Q: The target is RsfS, a bacterial ribosomal silencing factor, here from Pseudomonadota: MQAENLVKIVQDVLEERKGQRITTLDVQGKTSFTDYMVLVTGTSDRHLKSLCDYVSEKVKESGFKPLGREGDLGSDWILLDLGDVIVHAMTAQAREFYQLEKLWSVDRPKEIEQATA

The starting nanobody is: QVQLQESGGGLVQAGGSLRLSCTTSGFTSPIIAVSWFRQAPGEEREFVGAINWLGNVTYYADSVKGRFTISRDNAKNTFYLQMNSLKTEDTAVYYCAAVVLRFSRRYPLSREDYWGQGTQVTVSS

Here is the predicted structure of the unmutated complex.
Amino acid sequence: MQAENLVKIVQDVLEERKGQRITTLDVQGKTSFTDYMVLVTGTSDRHLKSLCDYVSEKVKESGFKPLGREGDLGSDWILLDLGDVIVHAMTAQAREFYQLEKLWSVDRPKEIEQATA
Amino acid sequence: QVQLQESGGGLVQAGGSLRLSCTTSGFTSPIIAVSWFRQAPGEEREFVGAINWLGNVTYYADSVKGRFTISRDNAKNTFYLQMNSLKTEDTAVYYCAAVVLRFSRRYPLSREDYWGQGTQVTVSS
């Protein structure tokens, strides 16, 4: 499955399940571990889990196996690793705190950059 | 090797101030946040406050809000906890912790926590 098709599936599911502030970052050429990051805000830990569960189920129906997940109920931030796409489901407070969008900006700090991946 | 080391603890009178340091070294993956926790004898470990990797967002437990400030060294390898208007209730071992995102195409993405050894703060009346 091409990464762009996977991104579209993820975006559609997140929108259908009422994810907020869905943001897709193209990180090709900026990192060595993935091509896209999709950020979404949920209203509660249950909503974050639901968003990630629905994405996982939909990509499995499309013949893709998710590689891993970090976080569950009680988490303010769940990561879903789909290989070429990583989904970050976060509460609004966690999203404002971590500011992950800036980690992969053009002018990110050198100490964040992985020199030898 | 990965290391967090707290320093700056000690004995201080109530109403006084103390600044703790957390020095980070050996990290090959991004540190995305540093948090401070404390543990008094017989108590569970308690969240004190946190600062993001940019140094521009902080938040604090209600019990310390307005009295404690977390900041970051411009060199980006040292984080501080400034403790003002100290109370005897602030007596505890204070720990810093770093949240790290480990990225690799060879292994699943994970979020990992690293902890320092702790430094004792004692507030006398």

Where does it sit?

A: On a site combining helical F97 and Y98, strand residues W77, L79 and I86, and loop residue F33, with several acidic side chains alongside. Every structure and effect comes from a model that predicts and rates the interface, not from measurement. Numbering is sequential along each chain, and residues from here on are the nanobody's unless marked as the target's.

Q: What does F103->L do?

A: In CDR3, F103 rests against target F33 and W104. The predicted effect is neutral, so the starting design remains the current lead. Leucine keeps only the contact with target F33, suggesting that the ring is dispensable here.

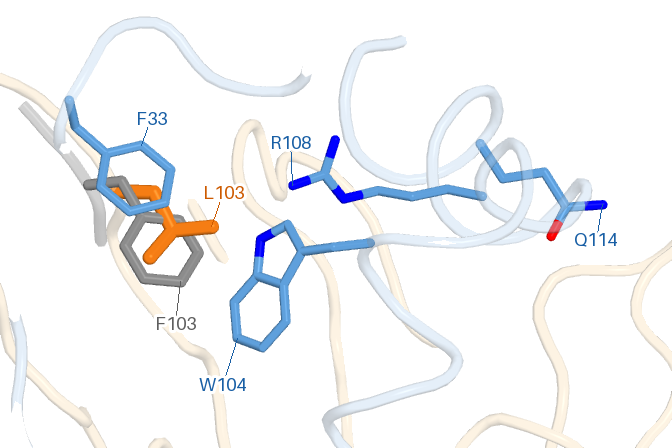
F103->L with target F33 and W104, the old side chain in gray, the new in orange and target residues in blue. In every panel, a dashed line is a polar contact in that particular model; only those that persist from model to model count as bonds in the text.

Q: And I32->N + Y59->F + F103->S?

A: I32 in CDR1 meets target W77 and Y98, Y59 in CDR2 grazes target Q93, and F103 sits as before. This trial is expected to hurt badly, and no reliable pose emerges. Making two hydrophobic contact residues polar may be responsible.

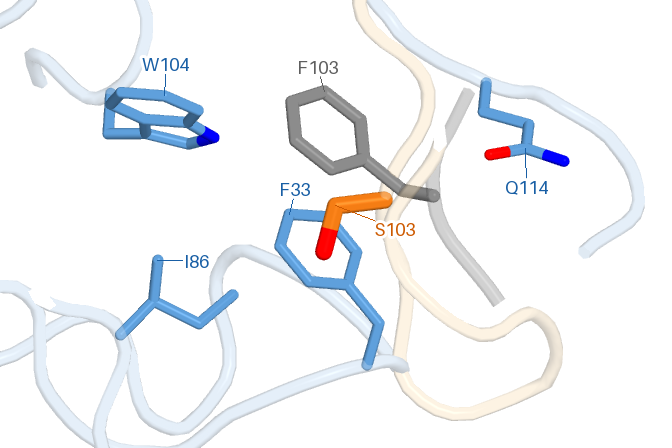
F103->S, overlaid on the earlier pose, with target F33, I86 and W104.

Q: What about S29->F + L109->P?

A: S29 in CDR1 has no stable partner. L109 in CDR3 touches target L79 and I86, and its backbone hydrogen-bonds to target D81. The pair outperforms in silico and becomes the current lead. F29 reaches target A115, P109 lies against target L79 and D81, and F103 gains target M37, I86 and H88. Added packing or a stiffer loop could explain it.

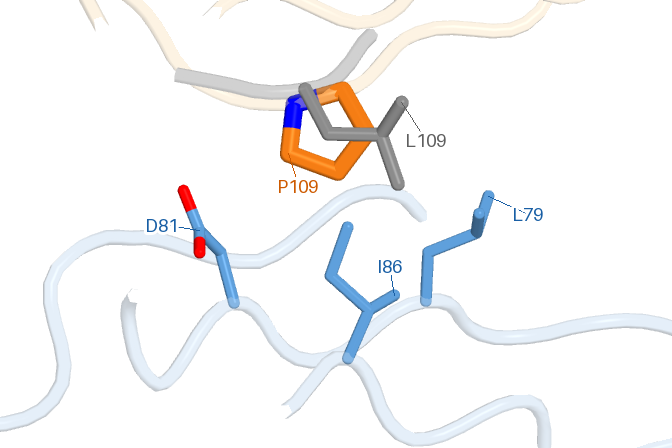
L109->P with target L79, D81 and I86.

Q: How does I31->L + L101->R + R111->T fare?

A: I31 makes no lasting contact. In CDR3, L101 and R111 both lean on target W77. R111 also bonds to that residue's backbone, touches target L79 and forms a salt bridge with target D76. The predicted effect is negative. R101 and T111 both hydrogen-bond to target E70, which perhaps cannot replace the lost salt bridge and packing.

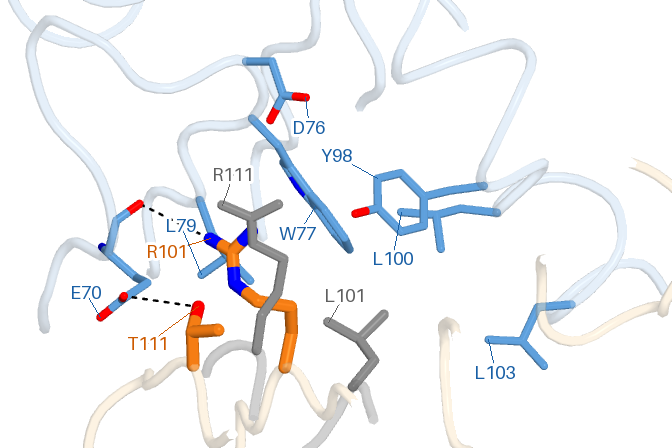
L101->R + R111->T with target E70, D76, W77 and L79.

Q: What happens with N52->F?

A: N52 in CDR2 nestles against target F97 and hydrogen-bonds to its backbone. The variant underperforms sharply in silico and cannot be placed with confidence. Phenylalanine's side chain cannot make that bond and may be too bulky.

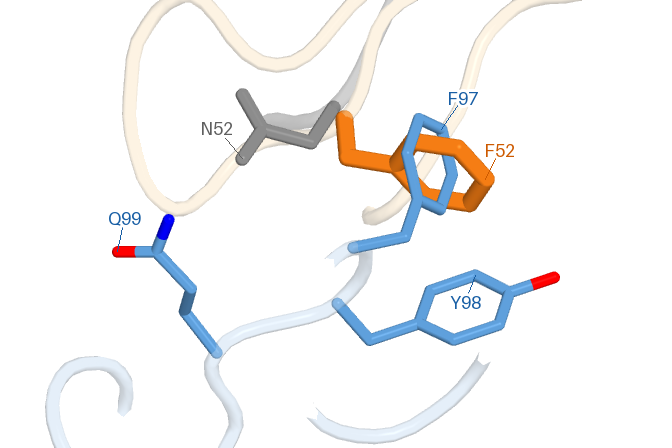
N52->F, overlaid on the earlier pose, with target F97, Y98 and Q99.

Q: And R106->Y?

A: R106 in CDR3 only brushes target A117. The prediction hardly moves, and the current lead stays. Tyrosine finds no regular partner and R105 loses its packing against target S32, apparently at little cost.

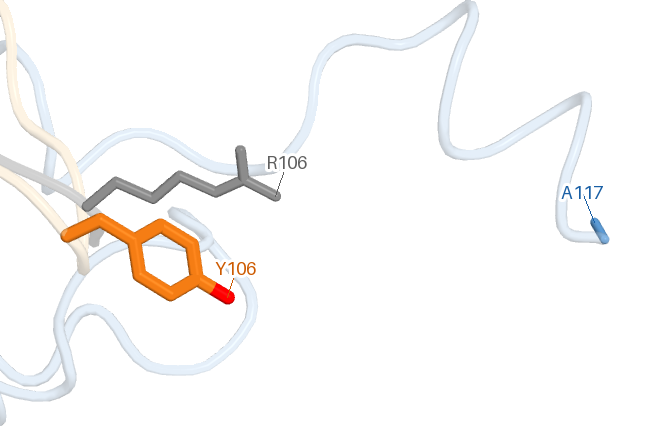
R106->Y with target A117.

Q: What about N52->T?

A: This again replaces the asparagine bonded to target F97. The predicted effect is strongly negative, with no dependable pose. Since a small polar residue also fails, asparagine's particular reach and hydrogen-bond geometry probably matter.

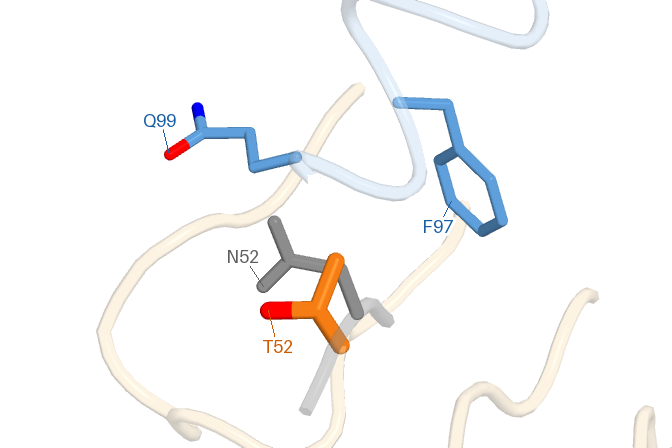
N52->T with target F97 and Q99.

Q: What does F29->L do?

A: F29 lies against target A115. The mutation is expected to hurt. Leucine holds no lasting contact, perhaps for lack of reach. Elsewhere, F103 loses target H88, and R105 trades target S32 for target G83.

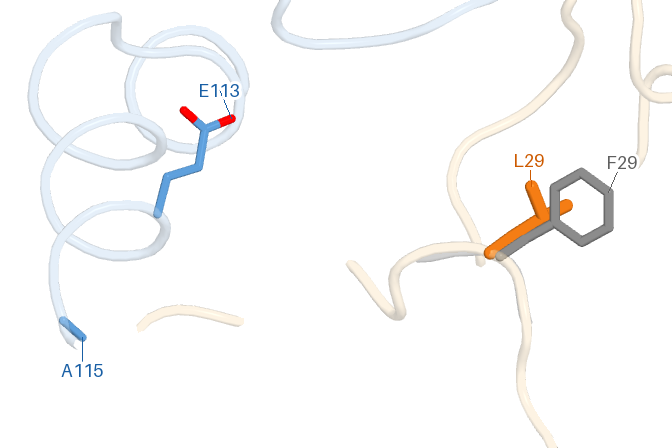
F29->L with target E113 and A115.

Q: How about S104->R + S110->T?

A: These CDR3 serines skim target F33 and E70, respectively. The pair underperforms in silico. R104 bonds to the backbone of target F33, but the pose shifts, separating F103 from target H88 and R105 from target S32. Those losses may outweigh the new bond.

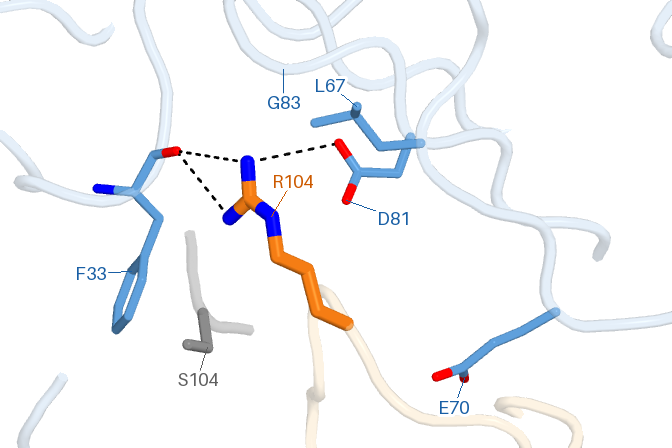
S104->R, with the old binder overlaid on the new pose, near target F33 and D81.

Q: And F27->K + N56->L + V57->F?

A: F27 in CDR1 has no consistent target partner. In CDR2, N56 hydrogen-bonds to target Q99 and V57 touches target F97. This trial is expected to hurt greatly, and its pose is uncertain. A lost bond or crowding around target F97 is plausible, but no mutation is isolated.

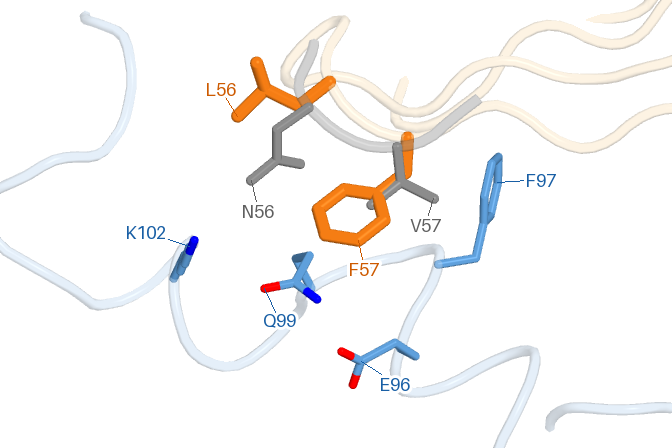
N56->L + V57->F with target F97 and Q99.

Q: What happens with P108->I?

A: P108 in CDR3 sits against target G68. The predicted effect is negligible, so proline stays. Isoleucine makes the same contact, which seems not to require a ring.

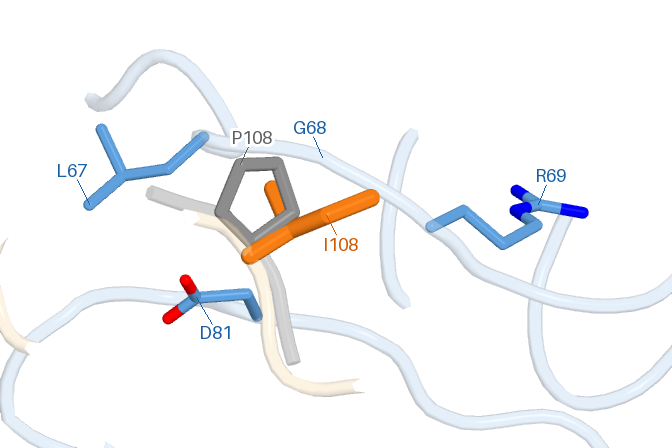
P108->I with target G68 and R69.

Q: What does F103->L do on the current lead?

A: F103 now touches target F33, M37, L79, I86, H88 and W104. This time the mutation is expected to help, and it is carried forward. Leucine keeps target F33, I86 and W104, while P109 gains target G68 and R111 bonds to target S75. As the same swap was neutral earlier, the smaller side chain may specifically suit the loop containing P109.

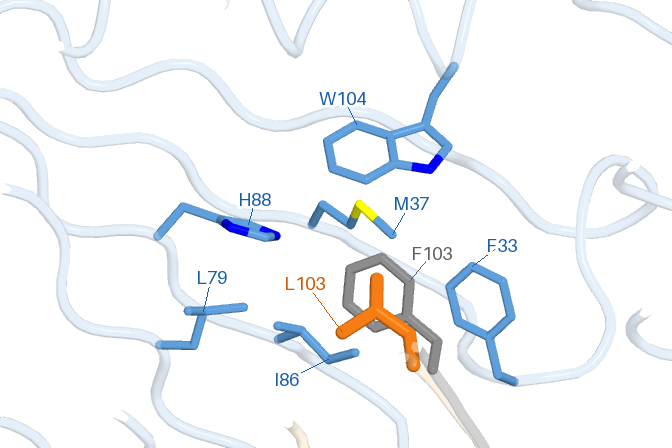
F103->L with target F33, M37, I86 and W104.

Q: And I51->Y + N52->F?

A: In CDR2, I51 scarcely reaches target F97, while N52 bonds to its backbone. The pair underperforms severely in silico, leaving no trustworthy pose. N52->F does that alone, so the part played by Y51 is unknown.

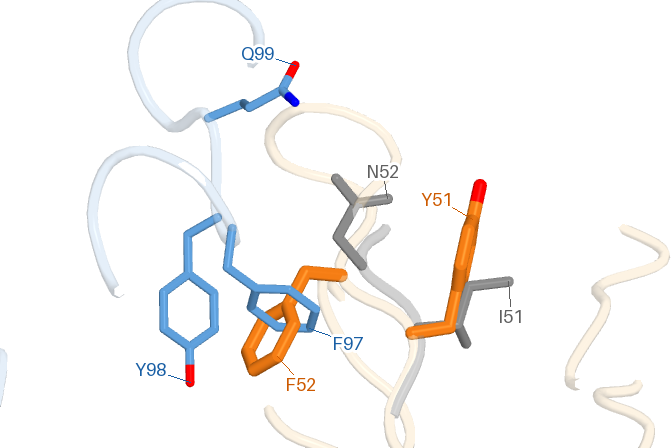
I51->Y + N52->F, overlaid on the earlier pose, with target F97 and Y98.

Q: How does N56->T + L103->G + R106->G fare?

A: N56 bonds to target Q99, L103 meets target F33, I86 and W104, and R106 has no settled contact. The predicted effect is negative. The pose shifts, with T56 only grazing target Q99 and G103 target F33. Despite some new contacts, such as L101 with target F33, the lost bond, lost packing and a looser loop may all contribute.

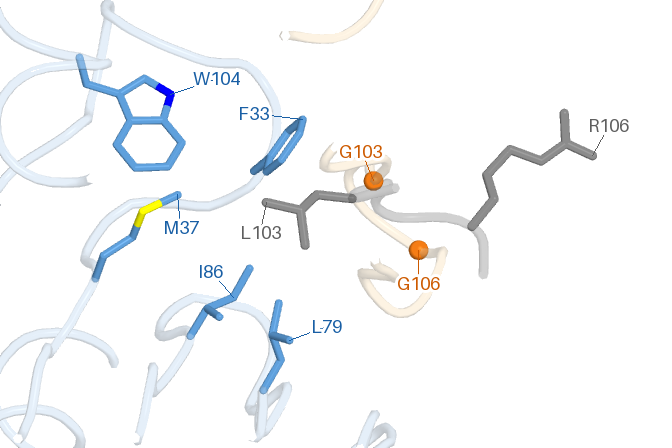
L103->G + R106->G with target F33, I86 and W104.

Q: What about V34->I + Y107->S?

A: V34 in CDR1 lacks a stable target contact, and Y107 in CDR3 just brushes target D81. The variant is about level in silico and is not kept. Neither new residue engages the target, which probably explains the tolerance.

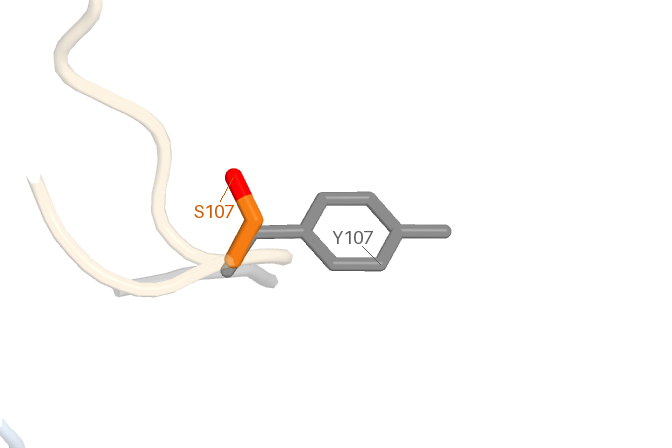
Y107->S, with no target residue close enough to draw.

Q: And A50->T + I51->T + V99->E?

A: In CDR2, A50 rests on target F97 and I51 grazes it, while V99 in CDR3 has no regular partner. The predicted effect is positive, making this the current lead. The threonines keep the old contacts. E99 packs against target Y98 and hydrogen-bonds to it, and R111 bonds there too, giving up its bonds to target S75 and W77. This polar network may explain the gain, though no mutation is assessed alone.

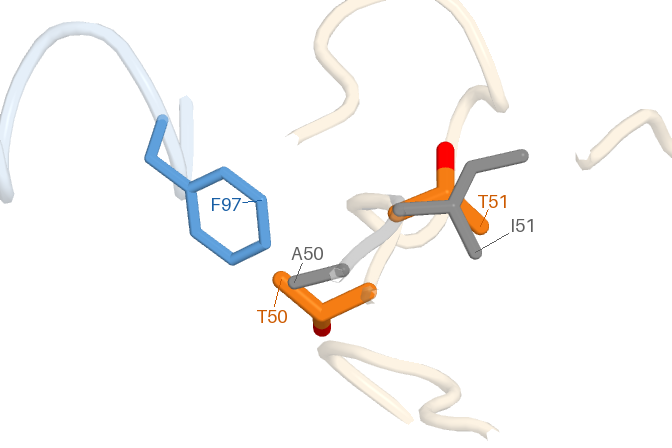
A50->T + I51->T with target F97.

Q: What happens with I31->W + P109->K + R111->Y?

A: I31 still has no lasting contact. P109 spans target G68, R69, E70, L79 and D81, while R111 engages target E70, D76, W77, L79 and Y98. The trial is expected to hurt badly and yields no reliable pose, plausibly because two well-connected residues go at once.

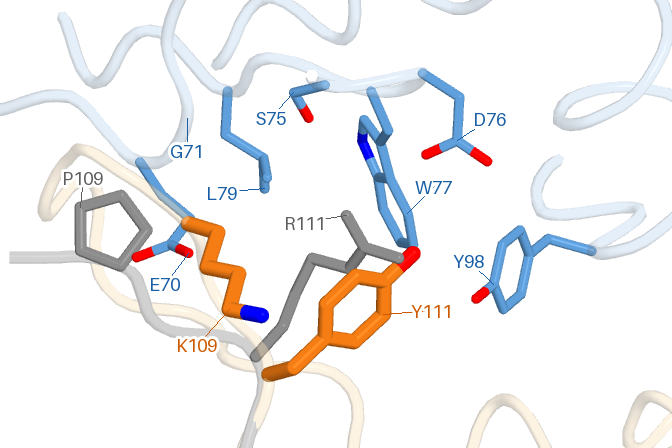
P109->K + R111->Y, overlaid on the earlier pose, with target E70, D76, W77 and L79.

Q: Which design ranks highest overall?

A: The one carrying S29->F + A50->T + I51->T + V99->E + F103->L + L109->P. It far outperforms the start in silico, with a confidently predicted interface: QVQLQESGGGLVQAGGSLRLSCTTSGFTFPIIAVSWFRQAPGEEREFVGTTNWLGNVTYYADSVKGRFTISRDNAKNTFYLQMNSLKTEDTAVYYCAAEVLRLSRRYPPSREDYWGQGTQVTVSS

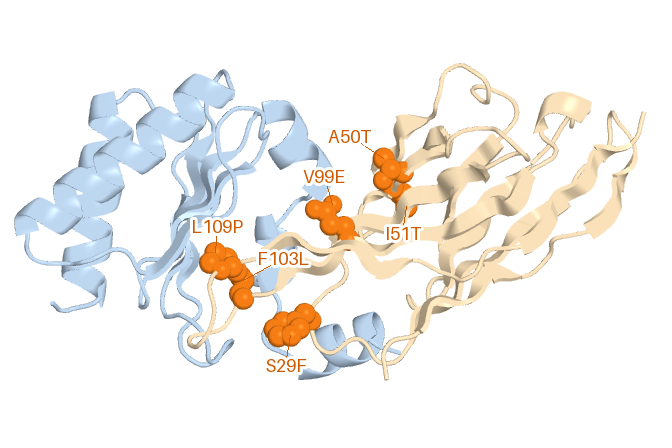
The final complex, with the target pale blue, the binder pale orange and side chains differing from the start as orange spheres.

Q: So what does this target want from a binder?

A: Most clearly, the predictions favor asparagine at 52, bonded to the backbone of target F97. They prefer phenylalanine to leucine at 29 and, in the later background, leucine to phenylalanine at 103, facing target F33, I86 and W104. Less directly, combined mutations support proline at 109 against the target's strands, arginine at 111 beside target D76 and W77, glutamate at 99 for target Y98, and asparagine at 56 for target Q99. They argue against replacing N52, and probably against crowding target F97, stripping the hydrophobic side chains from 32 and 103, or giving up the salt bridge at 111.